# Mutating an antibody Fv against a YcfA family protein

The target was a YcfA family protein: MPKLPVLTPRDVIRILEKRGFVLDRAKGSHHIYLHPDTKRRTVVPVHRRDLPQGTLLSILKQAGIDREELEELL

The starting design was this Fv: VH: QVQLVQSGAEVKKPGASVKVSCKAFGYTFTSGLIHWVRQAPGQGLEWVGWIHPNDGDTNYAQKFQGRVTMTRDTSISTAYMELSRLRSDDTAVYYCARRAPYGNNLDIWGQGTMVTVSS VL: DIQMTQSPSSVSASVGDRVTIACRASESINFQLNWYQQRPGKAPQLLIYAADTLQSGVPSRFSGSGSGTDFTLTINSLQPEDFATYYCQQASKLHVTFGGGTKLEIK

The two are predicted to dock like this:
């Protein structure tokens, strides 16, 4: 399987915003993003420089963003 | 082809209520939020709130909390905004607008409904 | 609520001029700023979304820029149809707000 790109929290937030997510709330270093139409939620840890691959995969899965969509949004 | 069509102009007295309708054409009505935005004569745009057509969830601007009710009828692809206890400063054009399918923007607007509140 | 401040409130310009309109948010909204054009007697129309992305069908003389709190709309060569009122709008939160508007008038 192809590896996910190395992304910062800022990179992922930009991707989420392009996909229609809005900031719902911040709980310390964890920012909760919500898609108002689908009601999906995902959590972005904003203190990290690069997201671990497992964390990035979890964020995308919760957001409903597959690899094809990720490539279009980069 | 994609459009929102609103009900006609209304003239109301202070203390009355008004219900404006917004019918969707050319897209799946339940796919995204419908926003309501008003504009008093010569003034800027003022957000009133939104409704999620699929489940009826709403979010209202604080200024309108307690006076506005947003509803929908999915069987006729129509959203409604009802404003109660009308005052003369509620005189405005009321627009509905859809949230774009994949964005955080309002890409399709209704033609507007003039609501005039006068003694 | 996030306050949106537009400047100037009005501007007079000639066909062919370059015009820049500013919009400032009271807190960071990242790139979640939209621009709308409203001609007299008409509904607003989406012009730019996500700070810098032109809506389909919008002429390339329009451009947007900025991030965080400070944003601009630029019209590089004004045409007669561009004399309208322009609104910015934050889309960072579920509760949206609009700027006060900038009226662009013919000189």
């Amino acid at each position: 399987m192809p590896k996910l790109p190395v992304l910062t929290p800022r990179d992922v937030i930009r991707i989420l915003e392009k996909r229609g997510f809005v900031l719902d709330r911040a709980k310390g270093s964890h920012h909760i993003y919500l898609h108002p139409d689908t009601k999906r939620r995902t959590v972005v840890p904003v203190h990290r420089r690069d997201l671990p691959q497992g964390t990035l995969l979890s964020i995308l899965k919760q957001a409903g963003i597959d690899r094809e969509e990720l490539e279009e949004l980069l | 082809q994609v459009q929102l069509v609103q009900s006609g102009a209304e003239v109301k007295k202070p203390g009355a209520s008004v219900k404006v309708s917004c019918k969707a054409f050319g897209y799946t009505f339940t796919s995204g939020l419908i926003h309501w935005v008003r504009q008093a004569p010569g003034q800027g745009l003022e957000w009133v709130g939104w409704i999620h057509p699929n489940d009826g969830d709403t979010n209202y601007a604080q200024k309108f909390q307690g006076r506005v009710t947003m509803t929908r009828d999915t069987s006729i692809s129509t959203a409604y905004m009802e404003l109660s206890r009308l005052r003369s400063d509620d005189t405005a054009v009321y627009y509905c607008a859809r949230r774009a399918p994949y964005g955080n923007n309002l890409d399709i607007w209704g033609q507007g409904t003039m609501v005039t509140v006068s003694s | 609520d996030i306050q949106m401040t537009q400047s100037p409130s009005s501007v007079s310009a000639s066909v062919g001029d370059r015009v820049t309109i500013a919009c400032r948010a009271s807190e960071s909204i990242n790139f979640q700023l939209n621009w709308y054009q409203q001609r007299p007697g008409k509904a607003p129309q989406l012009l730019i979304y996500a700070a810098d992305t032109l809506q389909s069908g919008v002429p390339s003389r329009f451009s947007g820029s900025g991030s965080g709190t400070d944003f601009t709309l630029t019209i590089n060569s004004l045409q007669p149809e561009d004399f309208a009122t322009y609104y910015c709008q934050q889309a960072s939160k579920l509760h949206v707000t609009f700027g006060g508007g900038t009226k662009l008038e013919i000189k």

All structures and binding outcomes here were computed, and none was measured.

## Heavy-chain CDR3 and light-chain CDR3

Round 1 changed heavy-chain asparagine 104 to arginine (numbering runs sequentially along each chain). The asparagine lay against target Gly20 and hydrogen-bonded to the backbone of target Phe21. The mutation was evaluated for its effect on binding, and the prediction was strongly unfavorable. No reliable pose emerged, perhaps because arginine was too long for a site so close to the target's main chain.

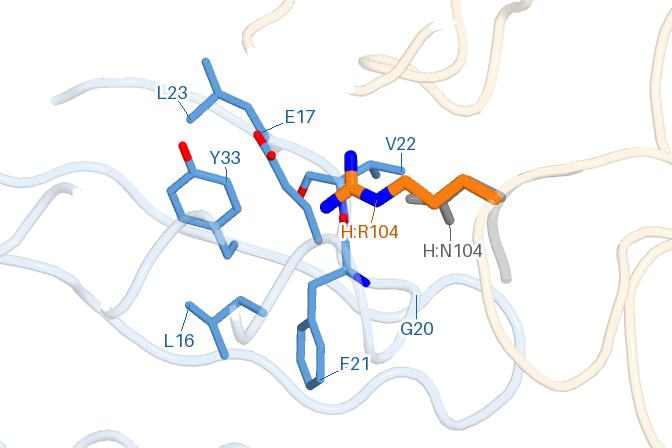
Heavy-chain asparagine 104 to arginine, laid onto the earlier pose near target Gly20 and Phe21, with the old side chain gray, the new one orange and target residues blue. Dashes in these pictures mark polar contacts in a single prediction; only those that persist from model to model count as bonds in the text.

Round 2 changed light-chain serine 92 to alanine and lysine 93 to arginine. Ser92 shared a main-chain hydrogen bond with target Leu23, while Lys93 only grazed target Val22 and Leu23. With both in place, predicted binding rose, and the pair was carried forward. Ala92 kept the hydrogen bond, and Arg93 settled against Leu23. That packing may have helped, though the two contributions could not be separated.

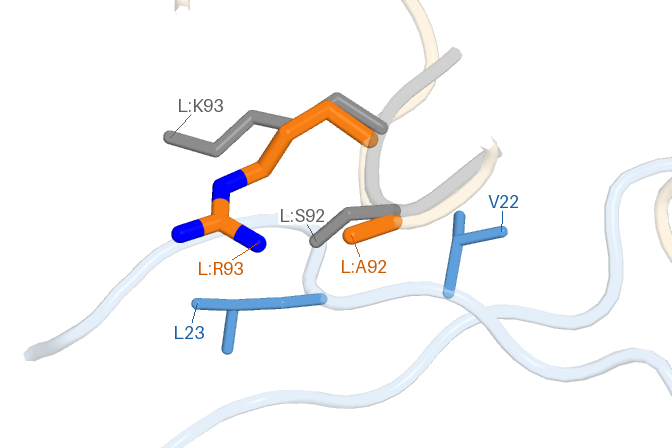
Light-chain serine 92 to alanine and lysine 93 to arginine, beside target Val22 and Leu23.

## The target's Asp37 loop and helix

Round 3 changed heavy-chain histidine 52 to isoleucine. The histidine hydrogen-bonded to the backbone of target Asp37 and rested against that residue and target Lys39. The predicted effect on binding, judged against the best design so far, was a reduction. The variant could not be placed with confidence; isoleucine's side chain cannot form that hydrogen bond, a plausible cost.

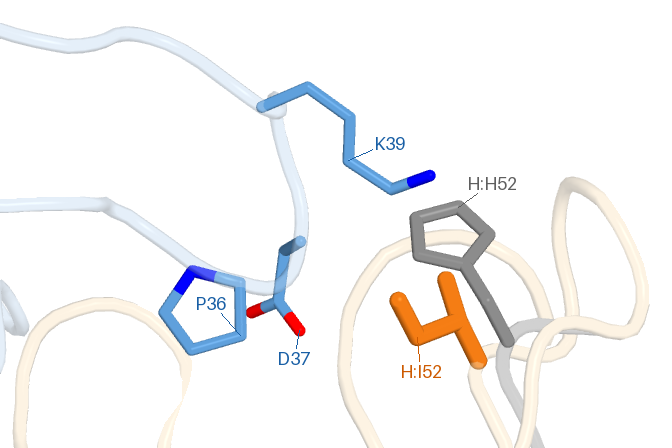
Heavy-chain histidine 52 to isoleucine, with target Pro36, Asp37 and Lys39.

Round 4 combined heavy-chain tyrosine 102 to threonine with light-chain glutamine 32 to lysine. In this model Tyr102 just brushed target Lys18, while Gln32 leaned on target Glu17 and hydrogen-bonded to the target's Phe21 backbone. The computed verdict on binding was strongly unfavorable, with no trustworthy pose. Lysine near a glutamate looks attractive, but it may have been a poor substitute for the amide, and the threonine could also have been responsible.

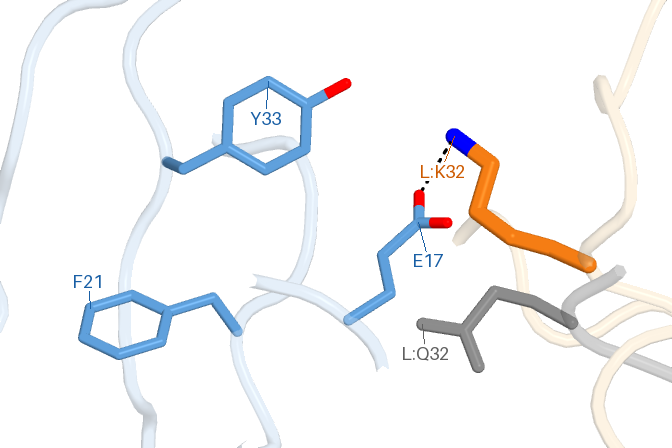
Light-chain glutamine 32 to lysine, with target Glu17, Phe21 and Tyr33.

Round 5 changed light-chain glutamine 32 to arginine and alanine 91 to isoleucine. Gln32 met target Glu17 and Phe21, and Ala91 scarcely reached target Val22. With these mutations, modelled binding fell sharply, leaving no dependable pose. Both side chains had grown, so crowding was a reasonable suspicion.

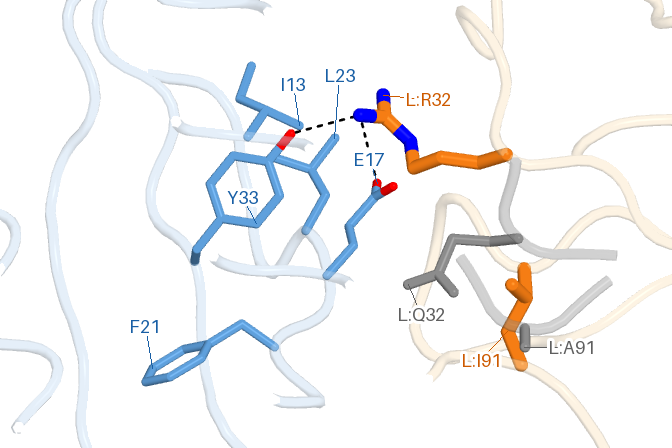
Light-chain glutamine 32 to arginine and alanine 91 to isoleucine, near target Glu17, Phe21 and Leu23.

Round 6 changed heavy-chain asparagine 104 to histidine, at the contact with target Gly20 and Phe21. Against the best design so far, the effect was a large reduction in predicted binding. The pose was unresolved, but the result suggested that a rigid ring suited this close approach as poorly as arginine had.

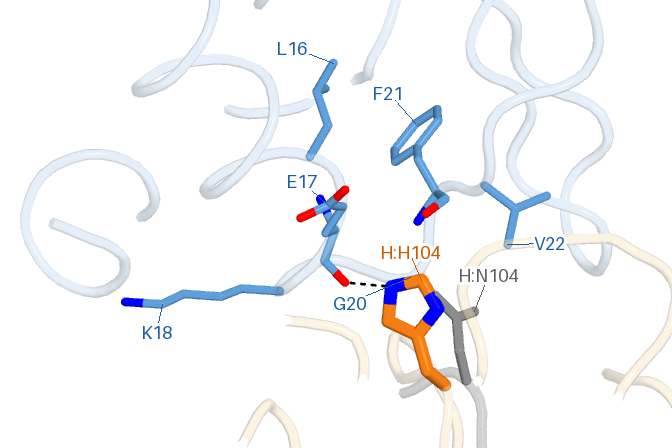
Heavy-chain asparagine 104 to histidine, near target Glu17, Gly20 and Phe21.

Round 7 paired heavy-chain aspartate 57 to glutamate with light-chain phenylalanine 31 to aspartate. Asp57 formed a salt bridge with target Lys39, and Phe31 lay against target Arg14. The prediction for binding was strongly unfavorable, and no convincing complex appeared. Losing the ring may have outweighed any attraction to Arg14, or the longer glutamate may have disturbed the salt bridge.

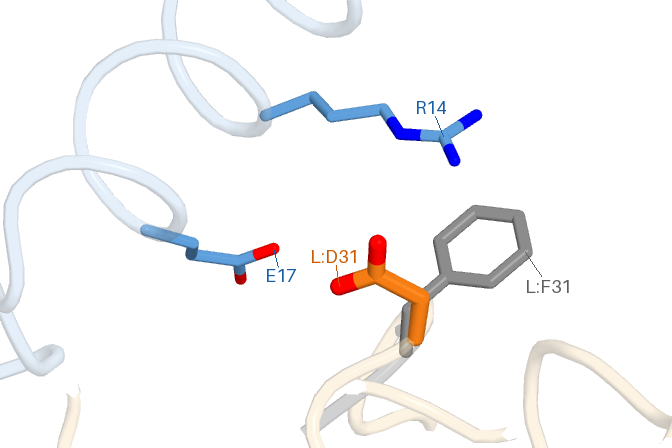
Light-chain phenylalanine 31 to aspartate, laid onto the earlier pose beside target Arg14 and Glu17.

## Hydrogen bonds to the target backbone

Round 8 changed light-chain alanine 92 to tyrosine and arginine 93 to lysine. Both old residues met target Leu23, Ala92 through its backbone and Arg93 by packing. With the pair in place, predicted binding dropped steeply, and the pose became uncertain. Lysine had been compatible with the starting pose, so I suspected the tyrosine, whose bulk could have held the two backbones apart.

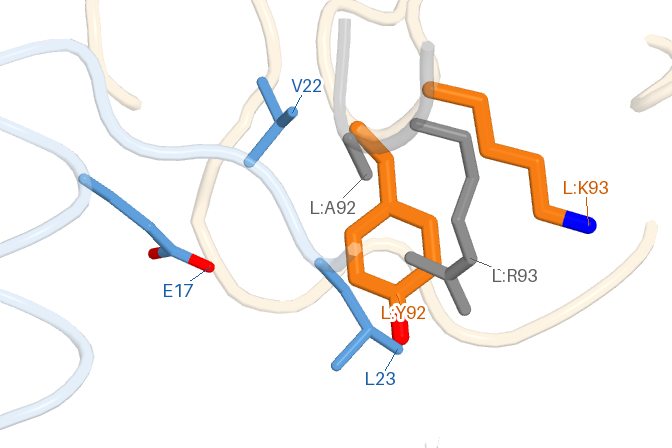
Light-chain alanine 92 to tyrosine and arginine 93 to lysine, near target Glu17, Val22 and Leu23.

Round 9 combined heavy-chain histidine 52 to asparagine with light-chain glutamine 32 to asparagine. His52 had contacted target Asp37 and Lys39, and Gln32 target Glu17 and Phe21. Relative to the best design so far, the computed effect on binding was an improvement, and both were kept. Asn52 hydrogen-bonded to the backbone of target Pro36 as well as Asp37. Asn32 gave up the Phe21 bond but formed one with Glu17, against which it still rested. Short amides seemed to suit both sites, although neither was tested alone.

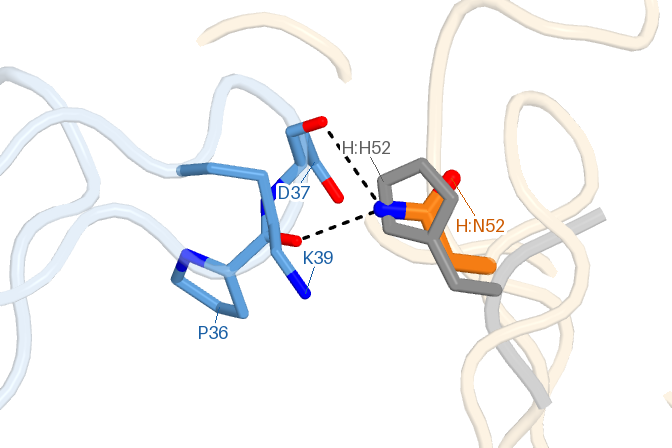
Heavy-chain histidine 52 to asparagine, with target Pro36, Asp37 and Lys39.

## Around the target's Gly20 loop and strand

Round 10 changed heavy-chain glycine 103 to threonine, where the glycine made only glancing contact with target Gly20. The predicted effect on binding was about neutral, so glycine stayed. Heavy-chain Arg99 gained packing against target Asp37, but the threonine itself found no lasting partner, which may be why little changed.

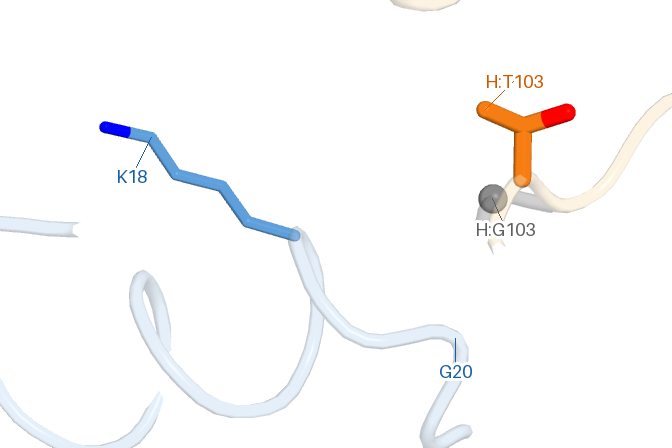
Heavy-chain glycine 103 to threonine, near target Lys18 and Gly20.

Round 11 changed light-chain arginine 93 to glycine, removing the side chain that lay on target Leu23. With glycine in place, modelled binding fell. Gly93 only skimmed target Val22 and Leu23, and light-chain Asn30 lost its packing against target Glu17, although heavy-chain Arg99 again closed on target Asp37. This single mutation supported the idea that the Arg93 side chain was useful.

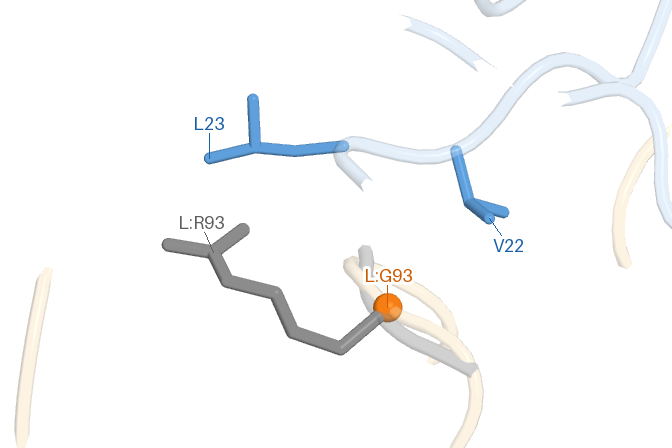
Light-chain arginine 93 to glycine, beside target Val22 and Leu23.

Round 12 paired heavy-chain asparagine 105 to leucine with light-chain alanine 92 to tyrosine. Asn105 had no persistent target contact, whereas Ala92 held the backbone bond to target Leu23. Compared with the best design so far, predicted binding was greatly reduced. Both variants carrying Tyr92 had now lacked a reliable pose, which deepened the suspicion without clearing the leucine.

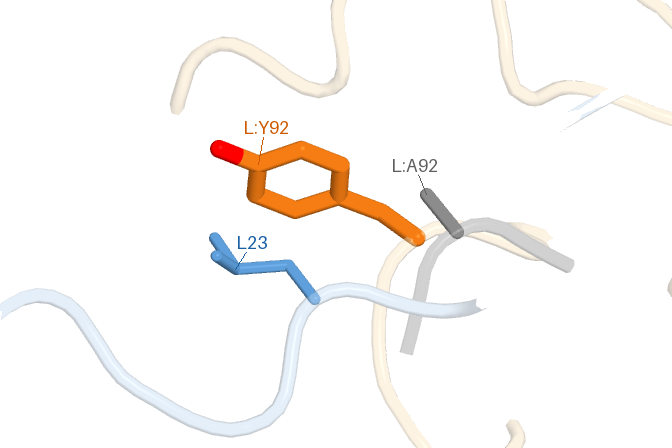
Light-chain alanine 92 to tyrosine, beside target Leu23.

## The target helix and its neighbors

Round 13 changed light-chain asparagine 30 to glycine. The asparagine both touched and hydrogen-bonded to target Glu17. Evaluated for binding, the mutation drew an unfavorable prediction. Gly30 made no consistent contact with the target, so the missing amide was the simplest explanation.

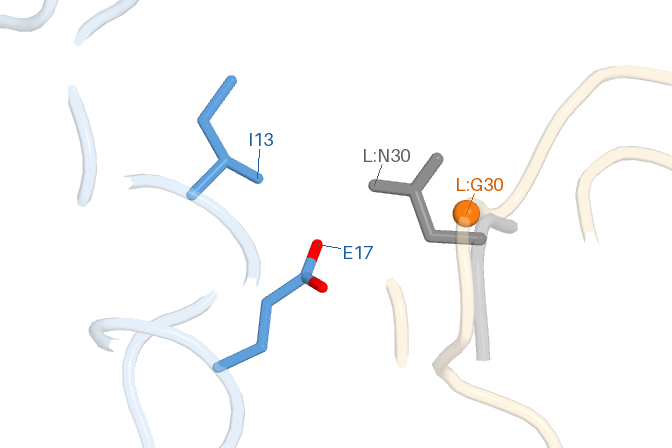
Light-chain asparagine 30 to glycine, with target Ile13 and Glu17.

Round 14 combined heavy-chain glycine 103 to phenylalanine with light-chain leucine 94 to arginine. Gly103 hardly met target Gly20, but Leu94 nestled against target Val22, Leu34 and Pro36. With both in place, computed binding fell a long way, and no credible pose remained. Putting a charge on that hydrophobic patch was probably costly, though the phenylalanine may also have distorted its loop.

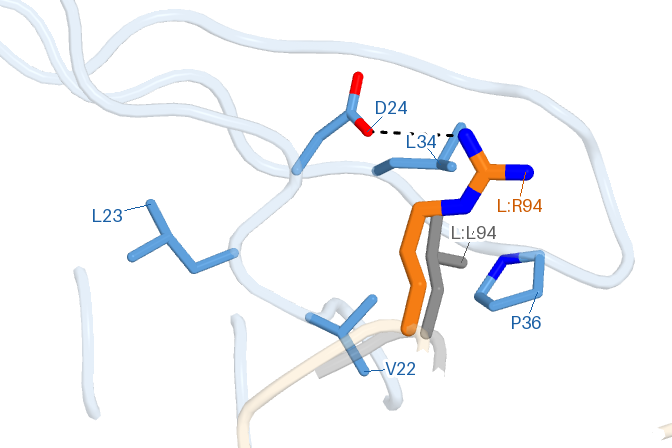
Light-chain leucine 94 to arginine, near target Val22, Leu34 and Pro36.

Round 15 changed heavy-chain tyrosine 102 to glutamate and asparagine 104 to leucine. At this stage Tyr102 rested on target Arg19, and Asn104 on target Gly20, without its earlier hydrogen bond. The predicted effect on binding, against the best design so far, was a reduction. Yet Glu102 formed a salt bridge with Arg19, and Leu104 contacted target Glu17 and Gly20. Light-chain Asn30 lost its packing against Glu17, but otherwise the contacts did not explain the decline.

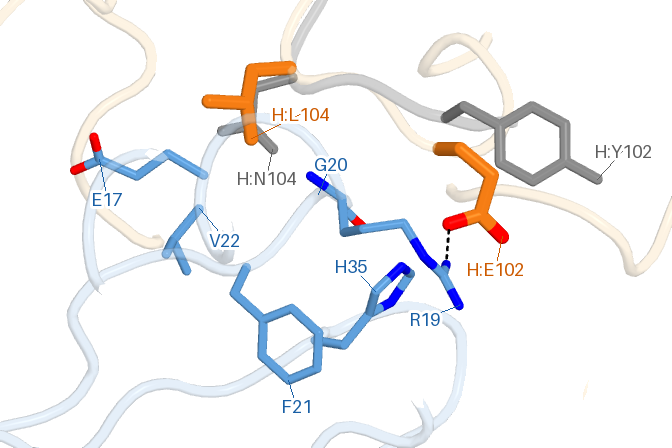
Heavy-chain asparagine 104 to leucine and tyrosine 102 to glutamate, near target Glu17, Arg19 and Gly20.

Round 16 changed light-chain asparagine 32 to glutamine and alanine 92 to lysine. Asn32 hydrogen-bonded to target Glu17, and Ala92 to the target's Leu23 backbone. The computed call on binding was strongly unfavorable, with no secure placement. Glutamine had been accommodated in earlier designs, so a large residue at light-chain 92 again seemed the likelier cause.

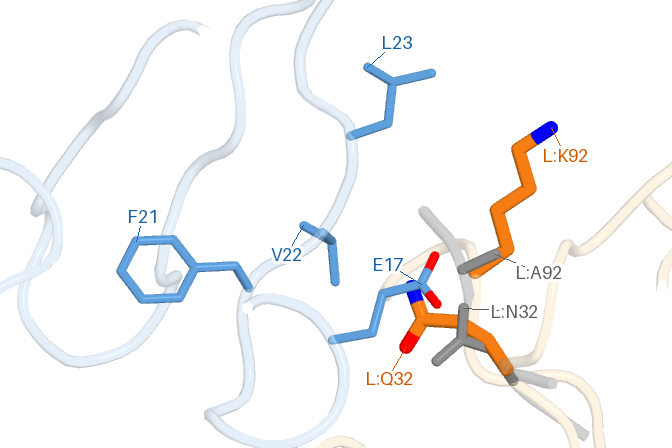
Light-chain asparagine 32 to glutamine and alanine 92 to lysine, near target Glu17, Phe21 and Leu23.

Round 17 changed light-chain phenylalanine 31 to histidine, replacing the ring that lay against target Arg14. With histidine in place, predicted binding rose, and the mutation was kept. His31 preserved the contact, and a smaller, more polar ring may have suited the charged neighbor better. Heavy-chain Arg99 also gained packing against target Asp37, but that had happened in rounds 10 and 11 without an overall benefit.

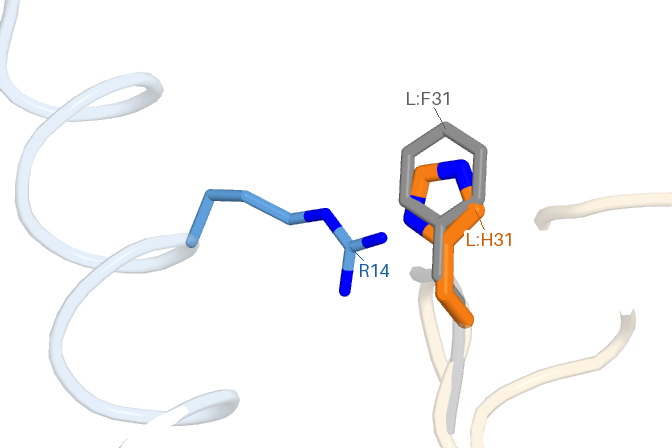
Light-chain phenylalanine 31 to histidine, beside target Arg14.

## The whole interface

The best design overall carried heavy-chain Asn52 and light-chain His31, Asn32, Ala92 and Arg93. Its predicted binding was far better than the starting design's, and its interface was modelled with moderate confidence.

Its sequence was: VH: QVQLVQSGAEVKKPGASVKVSCKAFGYTFTSGLIHWVRQAPGQGLEWVGWINPNDGDTNYAQKFQGRVTMTRDTSISTAYMELSRLRSDDTAVYYCARRAPYGNNLDIWGQGTMVTVSS VL: DIQMTQSPSSVSASVGDRVTIACRASESINHNLNWYQQRPGKAPQLLIYAADTLQSGVPSRFSGSGSGTDFTLTINSLQPEDFATYYCQQAARLHVTFGGGTKLEIK

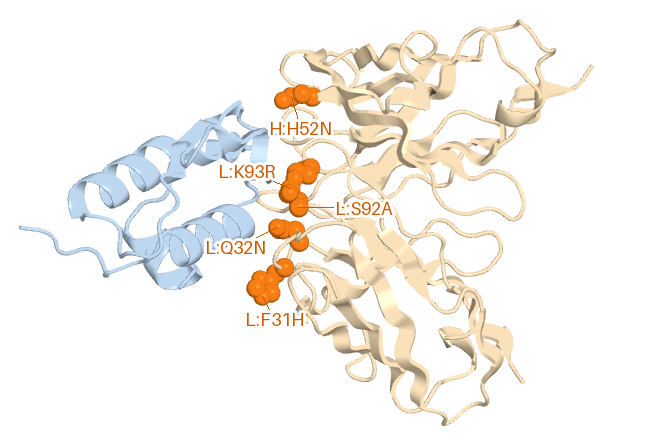
The final complex, with the target pale blue, the binder pale orange and the side chains that differ from the start as orange spheres.

At the target's helix, the predictions favored short amides at light-chain 30 and 32 to hydrogen-bond with Glu17, and a ring at light-chain 31, preferably histidine, against Arg14. Along the target's strands, they favored a small residue at light-chain 92 for the backbone bond to Leu23, arginine beside it at 93, and leucine at 94 on the patch formed by Val22, Leu34 and the adjoining Pro36.

In the heavy chain, the favored arrangement held the target's Pro36 and Asp37 with Leu33, the amide of Asn52 and Arg99, which formed a salt bridge to Asp37. Heavy-chain Asp55 and Asp57 paired with target Lys39, while Tyr102 and a compact Asn104 covered target Arg19 and Gly20. Heavy-chain Leu33, Asp55 and Arg99 were never varied, so their importance rested on modelled contacts alone.

The predictions disfavored arginine or histidine at heavy-chain 104, isoleucine at heavy-chain 52, and glycine at light-chain 30 or 93. On the weaker evidence of paired mutations, they also argued against bulk at light-chain 92 and long, positively charged side chains at light-chain 32 or 94.